Nanobody variants against a Megasphaera HicB antitoxin

Our target was a type II toxin-antitoxin system HicB family antitoxin from Megasphaera: MKVSYPAIFYEEKIGNYTVFFPDFQQVTCGDDLADAEFMAKDCLSLLITIEKEDRHKIPKPTPIEDLDMHCIDSEDWEYVRAFVKMIEIDI

Our starting binder was a nanobody of 116 residues: EVQLVESGGGLVQPGRSLTLSCAASGFTVSELEMGWYRQAPGKQRELVAAIFRRVTVYADSVKGRFTISRDNAKNSIYLQMNSLRPEDTALYYCAALDSRQKKVYWGQGTQVTVSS

This is the structural model for those sequences.
Amino acid sequence: MKVSYPAIFYEEKIGNYTVFFPDFQQVTCGDDLADAEFMAKDCLSLLITIEKEDRHKIPKPTPIEDLDMHCIDSEDWEYVRAFVKMIEIDI
Amino acid sequence: EVQLVESGGGLVQPGRSLTLSCAASGFTVSELEMGWYRQAPGKQRELVAAIFRRVTVYADSVKGRFTISRDNAKNSIYLQMNSLRPEDTALYYCAALDSRQKKVYWGQGTQVTVSS
């Protein structure tokens, strides 16, 4: 079974990424875009496993048009650009 | 062996403050995504706050009242809880997510009870 969730990718000054999953309110990161995509898939798989182990309903994916690109607060955090990718995994 | 040990919970009156601590061993707190989760009786466990590198994330219900922080020298994370409300009553868990190894580490939890 395939599931897909939006993730917001924030590119930082040195070329690394912070990745945020709005539906799970969780972050991961990567050293470059390819690493960040890999980490996002692994992180999503883990987040879904946690929900299943807790016997909770898995949240519905938020439609891209409803995302808030500025939902992460940080006093000293700066990013160059932000974009959304849909992350798909088999569960 | 990875361990997470929470402390700082207790019974407090509404409007008061508490600081939760989570001491980590078996890994360096700056290396993993870490956070505080809570579970009230009869409710799903929910994320309260998360920290990774310089980025923090908060649940909408606690924004402006709770602050997550990390002390690398003590290998610990903290949750400062201000303006506590009865609905903040829950068992609070420290968690560390190792996405590369597909593992989650949980503490045993510390009880926070907000009641008059």

The site on the target had two main parts. Its strands offered hydrophobic residues such as F20, V27 and C29, mixed with the polar T18, Q25, Q26 and T28. A helical stretch carried M39, C43, L46 and I50 among the acidic D35, D42 and D54. Loops added D31, I72, S74 and W77, among others.

Residues are numbered sequentially along each chain, with no antibody scheme. Every structure and outcome here came from prediction, and none was measured in a lab. Each mutant was built on, and compared with, the best design so far, which I'll call the baseline.

1. The short version for S99V: better predicted binding. The starting design could not be placed on the target with confidence. With valine at this CDR3 position, the nanobody settled into a pose with V99 against the target's M39, D42 and C43. A small hydrophobic side chain presumably suited the methionine and cysteine better than a hydroxyl did. This mutant became the baseline.

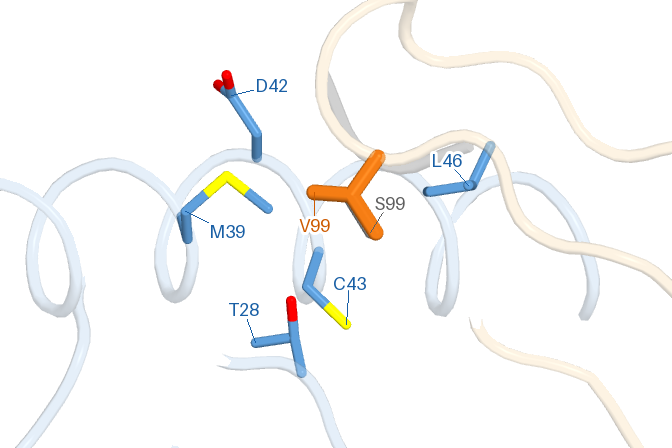
S99V, with the old side chain in gray, the new one in orange, and target residues T28, M39, D42, C43 and L46 in blue. Each close-up shows one of several predicted models, with close polar atoms joined by dashes; only those that persist from model to model count as bonds in the text.

2. The modeled complex suggested that V57I did not change binding. This CDR2 residue stayed against the target's F20 and traded Q25 for V27. Elsewhere, binder R53 gained a salt bridge to target D31, while binder W106 left target I50. The gains and losses may have balanced, and the baseline stood.

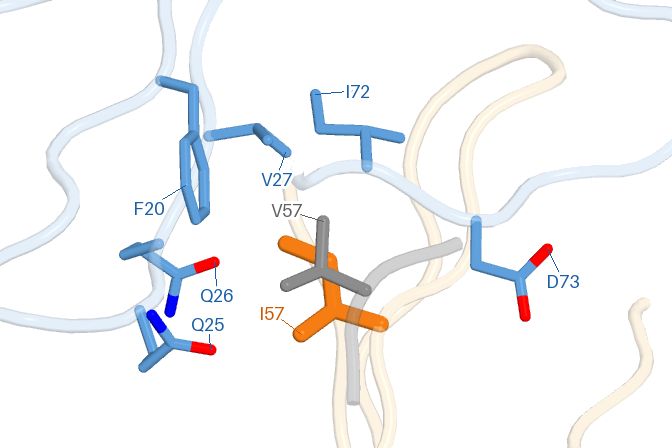
V57I beside target residues F20, Q25, V27 and I72.

3. V57I with V99S: a probable impairment, by the prediction. I57 lay against target F20 and V27, just as it had when it made no difference alone, which pointed to position 99. Serine there kept only the target's C43 and gave up M39 and D42, so the cost apparently came from poorer packing on the helix. V99 stayed.

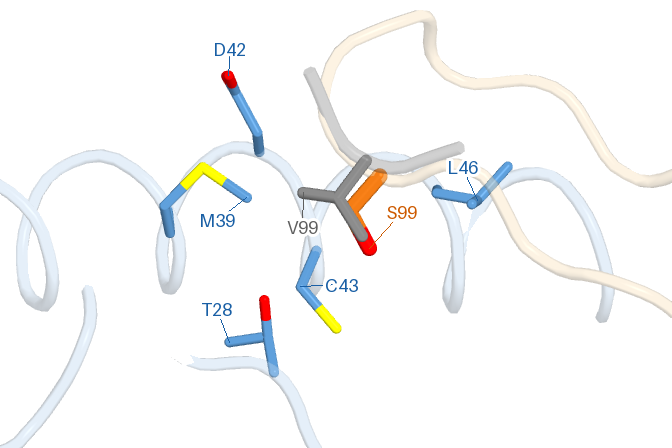
V99S with target residues M39, D42 and C43.

4. The V104D mutant showed essentially unchanged binding in the model. In CDR3, valine had rested on the target's L46 and I50. Aspartate kept I50 but sat near the like charge of target E53, and binder W106 lost its own contact with I50. New contacts from binder R53 to target D31 and from binder V55 to target T18 may have compensated. The mutation was not kept.

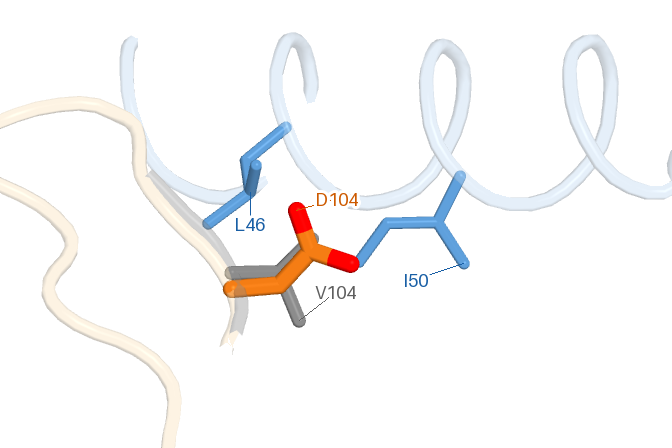
V104D next to target residues L46 and I50.

5. V57W with V99N seemed to diminish predicted affinity sharply. The two valines had touched target F20 and Q25 on the strands and M39, D42 and C43 on the helix, and now no reliable pose emerged. Tryptophan may have been too bulky, or asparagine too polar, as serine seemed to be, but this mutant could not separate the two. Both were dropped.

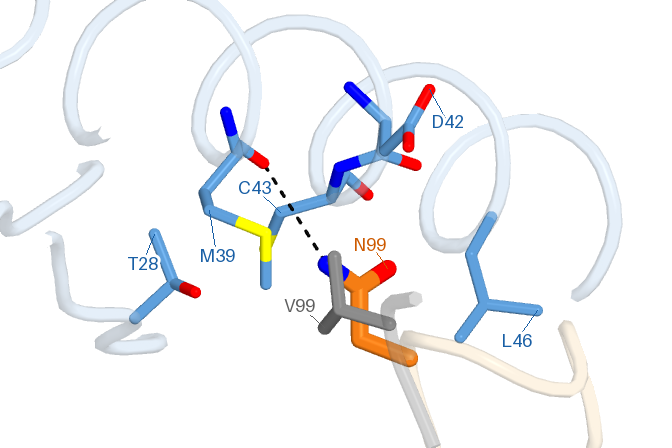
V99N with target residues M39, D42, C43 and L46.

6. For R53K, the short version was no expected change in binding. Lysine lay against the target's C29 as arginine had, so either long, positive side chain appeared to serve at this CDR2 position. The baseline kept its arginine.

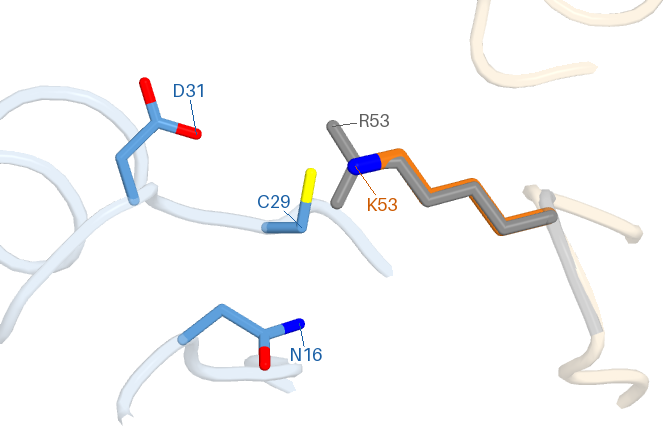
R53K near target residues N16, C29 and D31.

7. The modeled complex suggested that F52L tightened binding considerably. Phenylalanine at this CDR2 position had reached only the target's C29. Leucine lay along V27, T28 and C29, and binder V55 picked up target T18. So the smaller residue touched more of the strand, perhaps because a branched, flexible side chain could settle where a rigid ring could not. F52L joined S99V in the baseline.

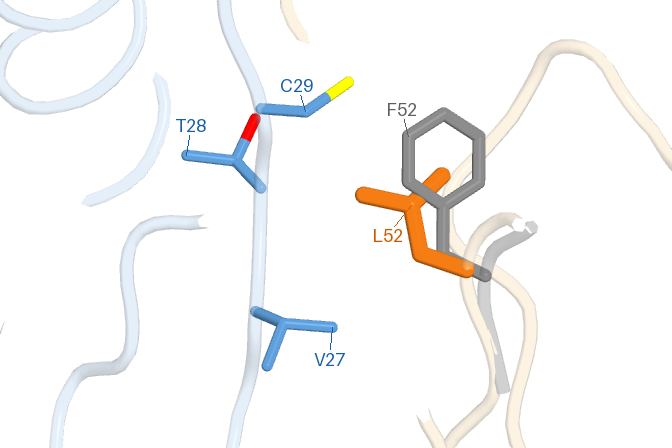
F52L alongside target residues V27, T28 and C29.

8. E33Y with R100S: a large predicted impairment. In CDR1, glutamate had packed against and hydrogen-bonded to target T28, whereas tyrosine bonded to Q26 and leaned on Q26 and V27. Target Q26 also gained a bond from binder Y37 and lost binder L97. In CDR3, serine gave up arginine's salt bridge to target D35 and only grazed M39. Losing that charge pair was a plausible cause, though the tyrosine could also have contributed. Neither mutation went forward.

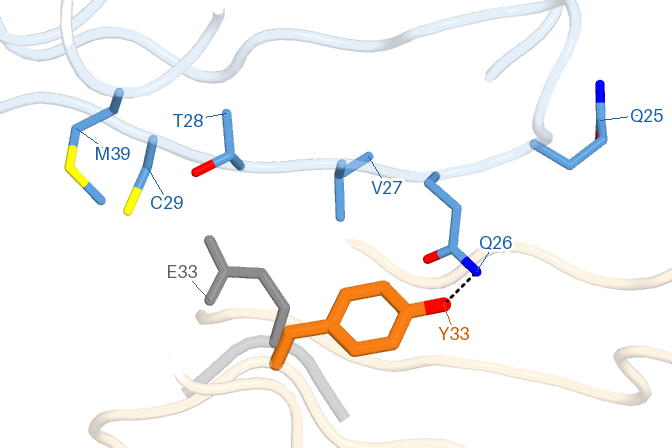
E33Y with target residues Q26, V27 and T28.

9. The V55F mutant showed reduced binding in the prediction. This CDR2 valine had nestled among the target's T18, I72 and W77. Phenylalanine kept those and added E12 and S74, and binder R54 formed a salt bridge to target E12. However, binder T56 lost both its hydrogen bonds to target S74, and binder V57 left target I72. The ring probably crowded its neighbors out of place. Valine stayed.

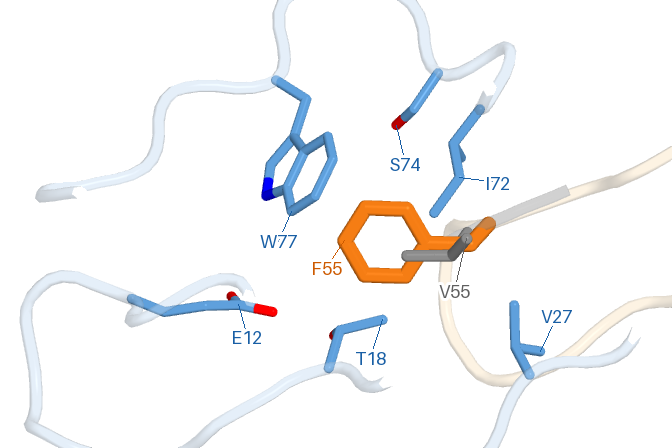
V55F among target residues E12, T18, I72, S74 and W77.

10. V99I seemed to lower the computed affinity. Isoleucine touched the same target residues as valine, M39, D42 and C43, so the local contacts did not explain it. Farther off, binder E33 moved from target T28 to Q26 and V27, and Q26 exchanged contact with binder L97 for a bond to binder Y37. One extra carbon may have been enough to nudge the fit. The baseline held.

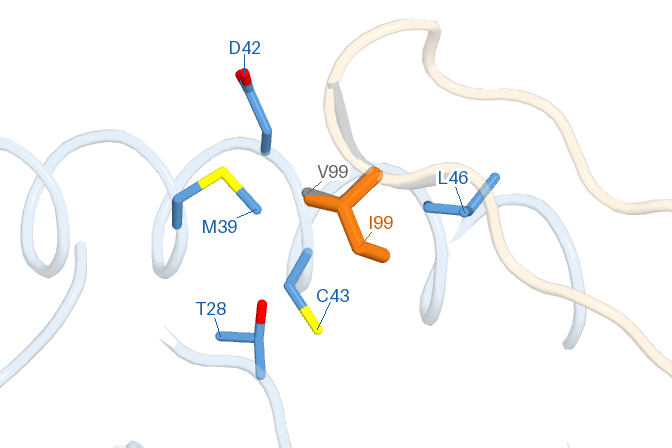
V99I with target residues T28, M39, D42 and C43.

11. The short version for Y58L with K103R: likely no change in modeled binding. Position 58 only brushed target Q25, plus D73 once it was leucine, and position 103 only brushed target L46 either way. Neither seemed to contribute much directly, and neither mutation was kept.

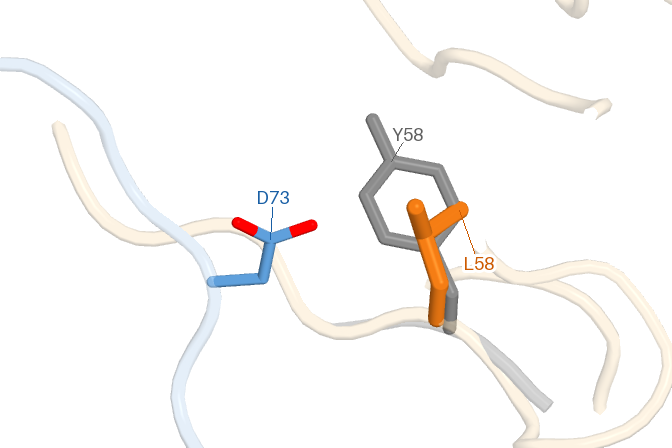
Y58L near target residue D73.

12. The modeled complex suggested that D98G left binding about where it was. Both aspartate and glycine at this CDR3 position hardly reached the target's L46. Binder K102 lost its packing and salt bridge with target D42, and binder V57 lost target I72, which hinted that those contacts were dispensable here. D98 remained in the baseline.

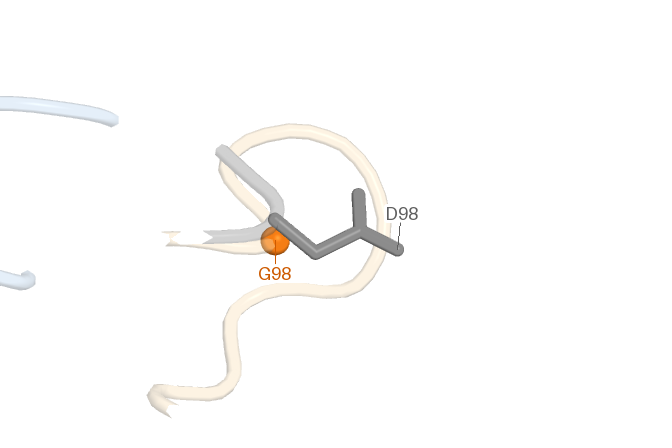
D98G, with no target residue close enough to be drawn.

13. D98S on the target: a probable wash, as computed. Serine also just skimmed target L46, and no other contacts changed. Together with the glycine mutant, this suggested that the interface had little need for a negative charge at position 98. The baseline was unchanged.

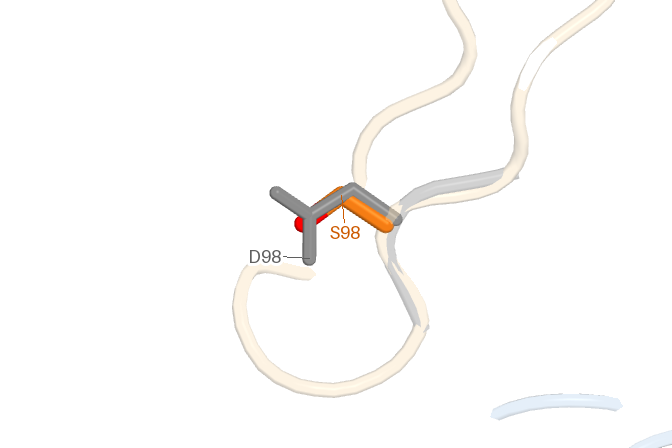
D98S, with no target residue near enough to appear.

14. The mutant combining R53D and T56L showed weaker predicted binding. In the baseline, R53 touched target C29 and formed a salt bridge with D31. Aspartate made no steady contact and may have been repelled by that acid. L56 kept the backbone hydrogen bond to target S74 but, lacking a hydroxyl, lost the other one. Binder V57 also slid from target I72 to Q25. Either mutation could have been responsible, and both were discarded.

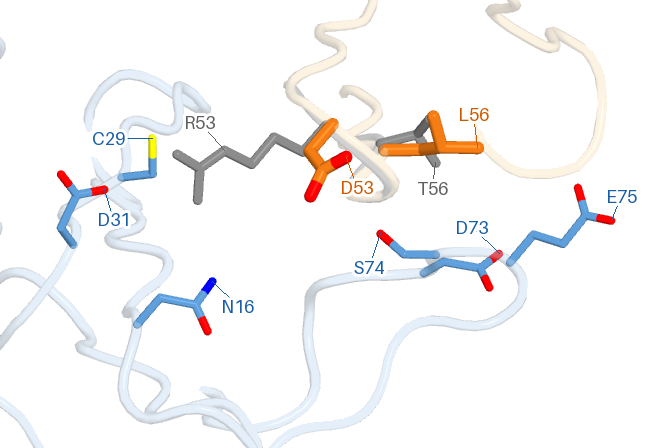
T56L and R53D with target residues C29, D31, D73 and S74.

15. E33N with V57I seemed to enhance predicted affinity greatly. Where glutamate had engaged target T28, asparagine hydrogen-bonded to Q26 and to the backbone of V27. I57 kept target F20 and I72 and added V27. Binder Y37 gained a bond to target Q26, while binder L47 and L97 let go of target Q25 and Q26, respectively. A short amide, able to donate and accept hydrogen bonds, plausibly suited this strand. V57I alone had been neutral, which hinted at N33, but that was on an earlier baseline, so the credit went to the pair. Both entered the baseline.

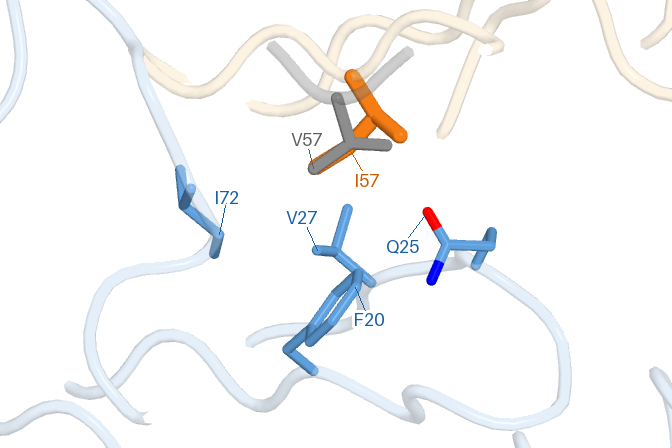
V57I among target residues F20, Q25, V27 and I72.

16. The short version for K103F: much worse predicted binding. Like lysine, phenylalanine scarcely met the target's L46, yet the whole pose shifted. Binder N33 lost its bonds to target Q26 and V27, and binder Q44 left target H56. New contacts from binder L47 to target F20 and Q25, and from binder L52 to target T18, apparently did not make up for that. The contacts did not reveal why the pose moved, although an aromatic ring might have reshaped CDR3 in a way arginine had not. K103 stayed.

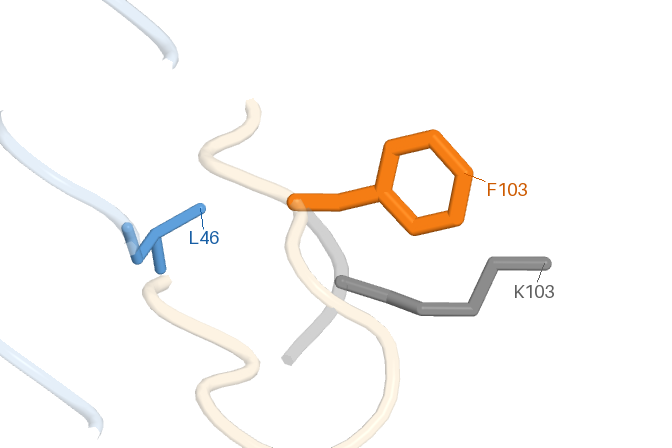
K103F near target residue L46.

17. The modeled complex suggested that N33S with R100K loosened binding substantially. Serine kept the hydrogen bond to target Q26 but missed the V27 backbone. Lysine still lay on target M39 but made no salt bridge to D35. Binder L47 moved from target Q26 to Q25, while binder I57 picked up Q25 and binder L97 regained Q26. Each mutation was chemically mild, yet each removed a specific polar contact, and their effects could not be separated. Neither was kept.

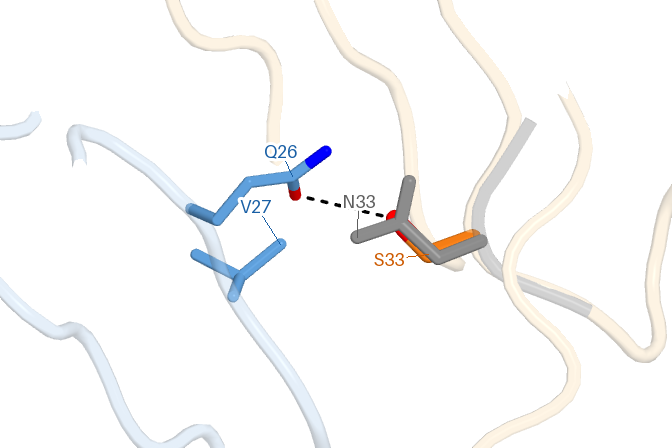
N33S beside target residues Q26 and V27.

The best design overall was mutant 15, which carried E33N, F52L, V57I and S99V and was predicted to bind far better than the start: EVQLVESGGGLVQPGRSLTLSCAASGFTVSELNMGWYRQAPGKQRELVAAILRRVTIYADSVKGRFTISRDNAKNSIYLQMNSLRPEDTALYYCAALDVRQKKVYWGQGTQVTVSS

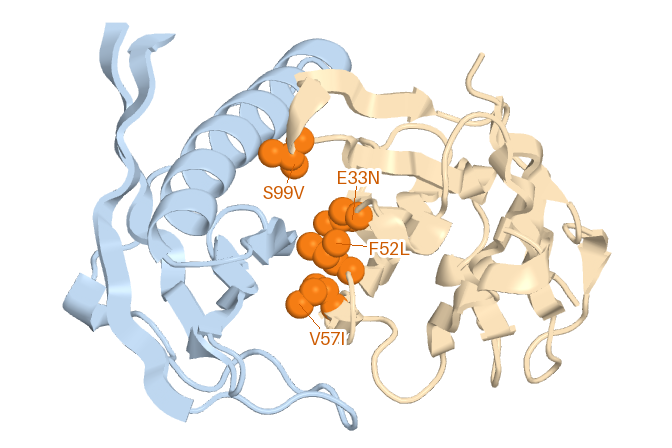
The whole final complex, with the target in pale blue, the binder in pale orange, and the side chains that differ from the start as orange spheres.

So what did this target want from a binder? The predictions favored closely sized aliphatic side chains: valine at 99 against the target's M39 and C43, leucine at 52 along its V27 to C29, and valine at 55 among its T18, I72 and W77. They also favored asparagine at 33, bonded to target Q26 and the V27 backbone, together with isoleucine at 57 on target F20, V27 and I72.

Around that core, they favored keeping binder R100 opposite target D35, a long positive residue at 53 near target C29 and D31, and binder T56 bonded to target S74, although the losses at these positions all came from double mutants. Binder positions 58, 98 and 104 tolerated the substitutions tried. The models argued against phenylalanine at 52, 55 or 103, against a polar or larger residue at 99, and against pairs of mutations that gave up those hydrogen bonds and salt bridges.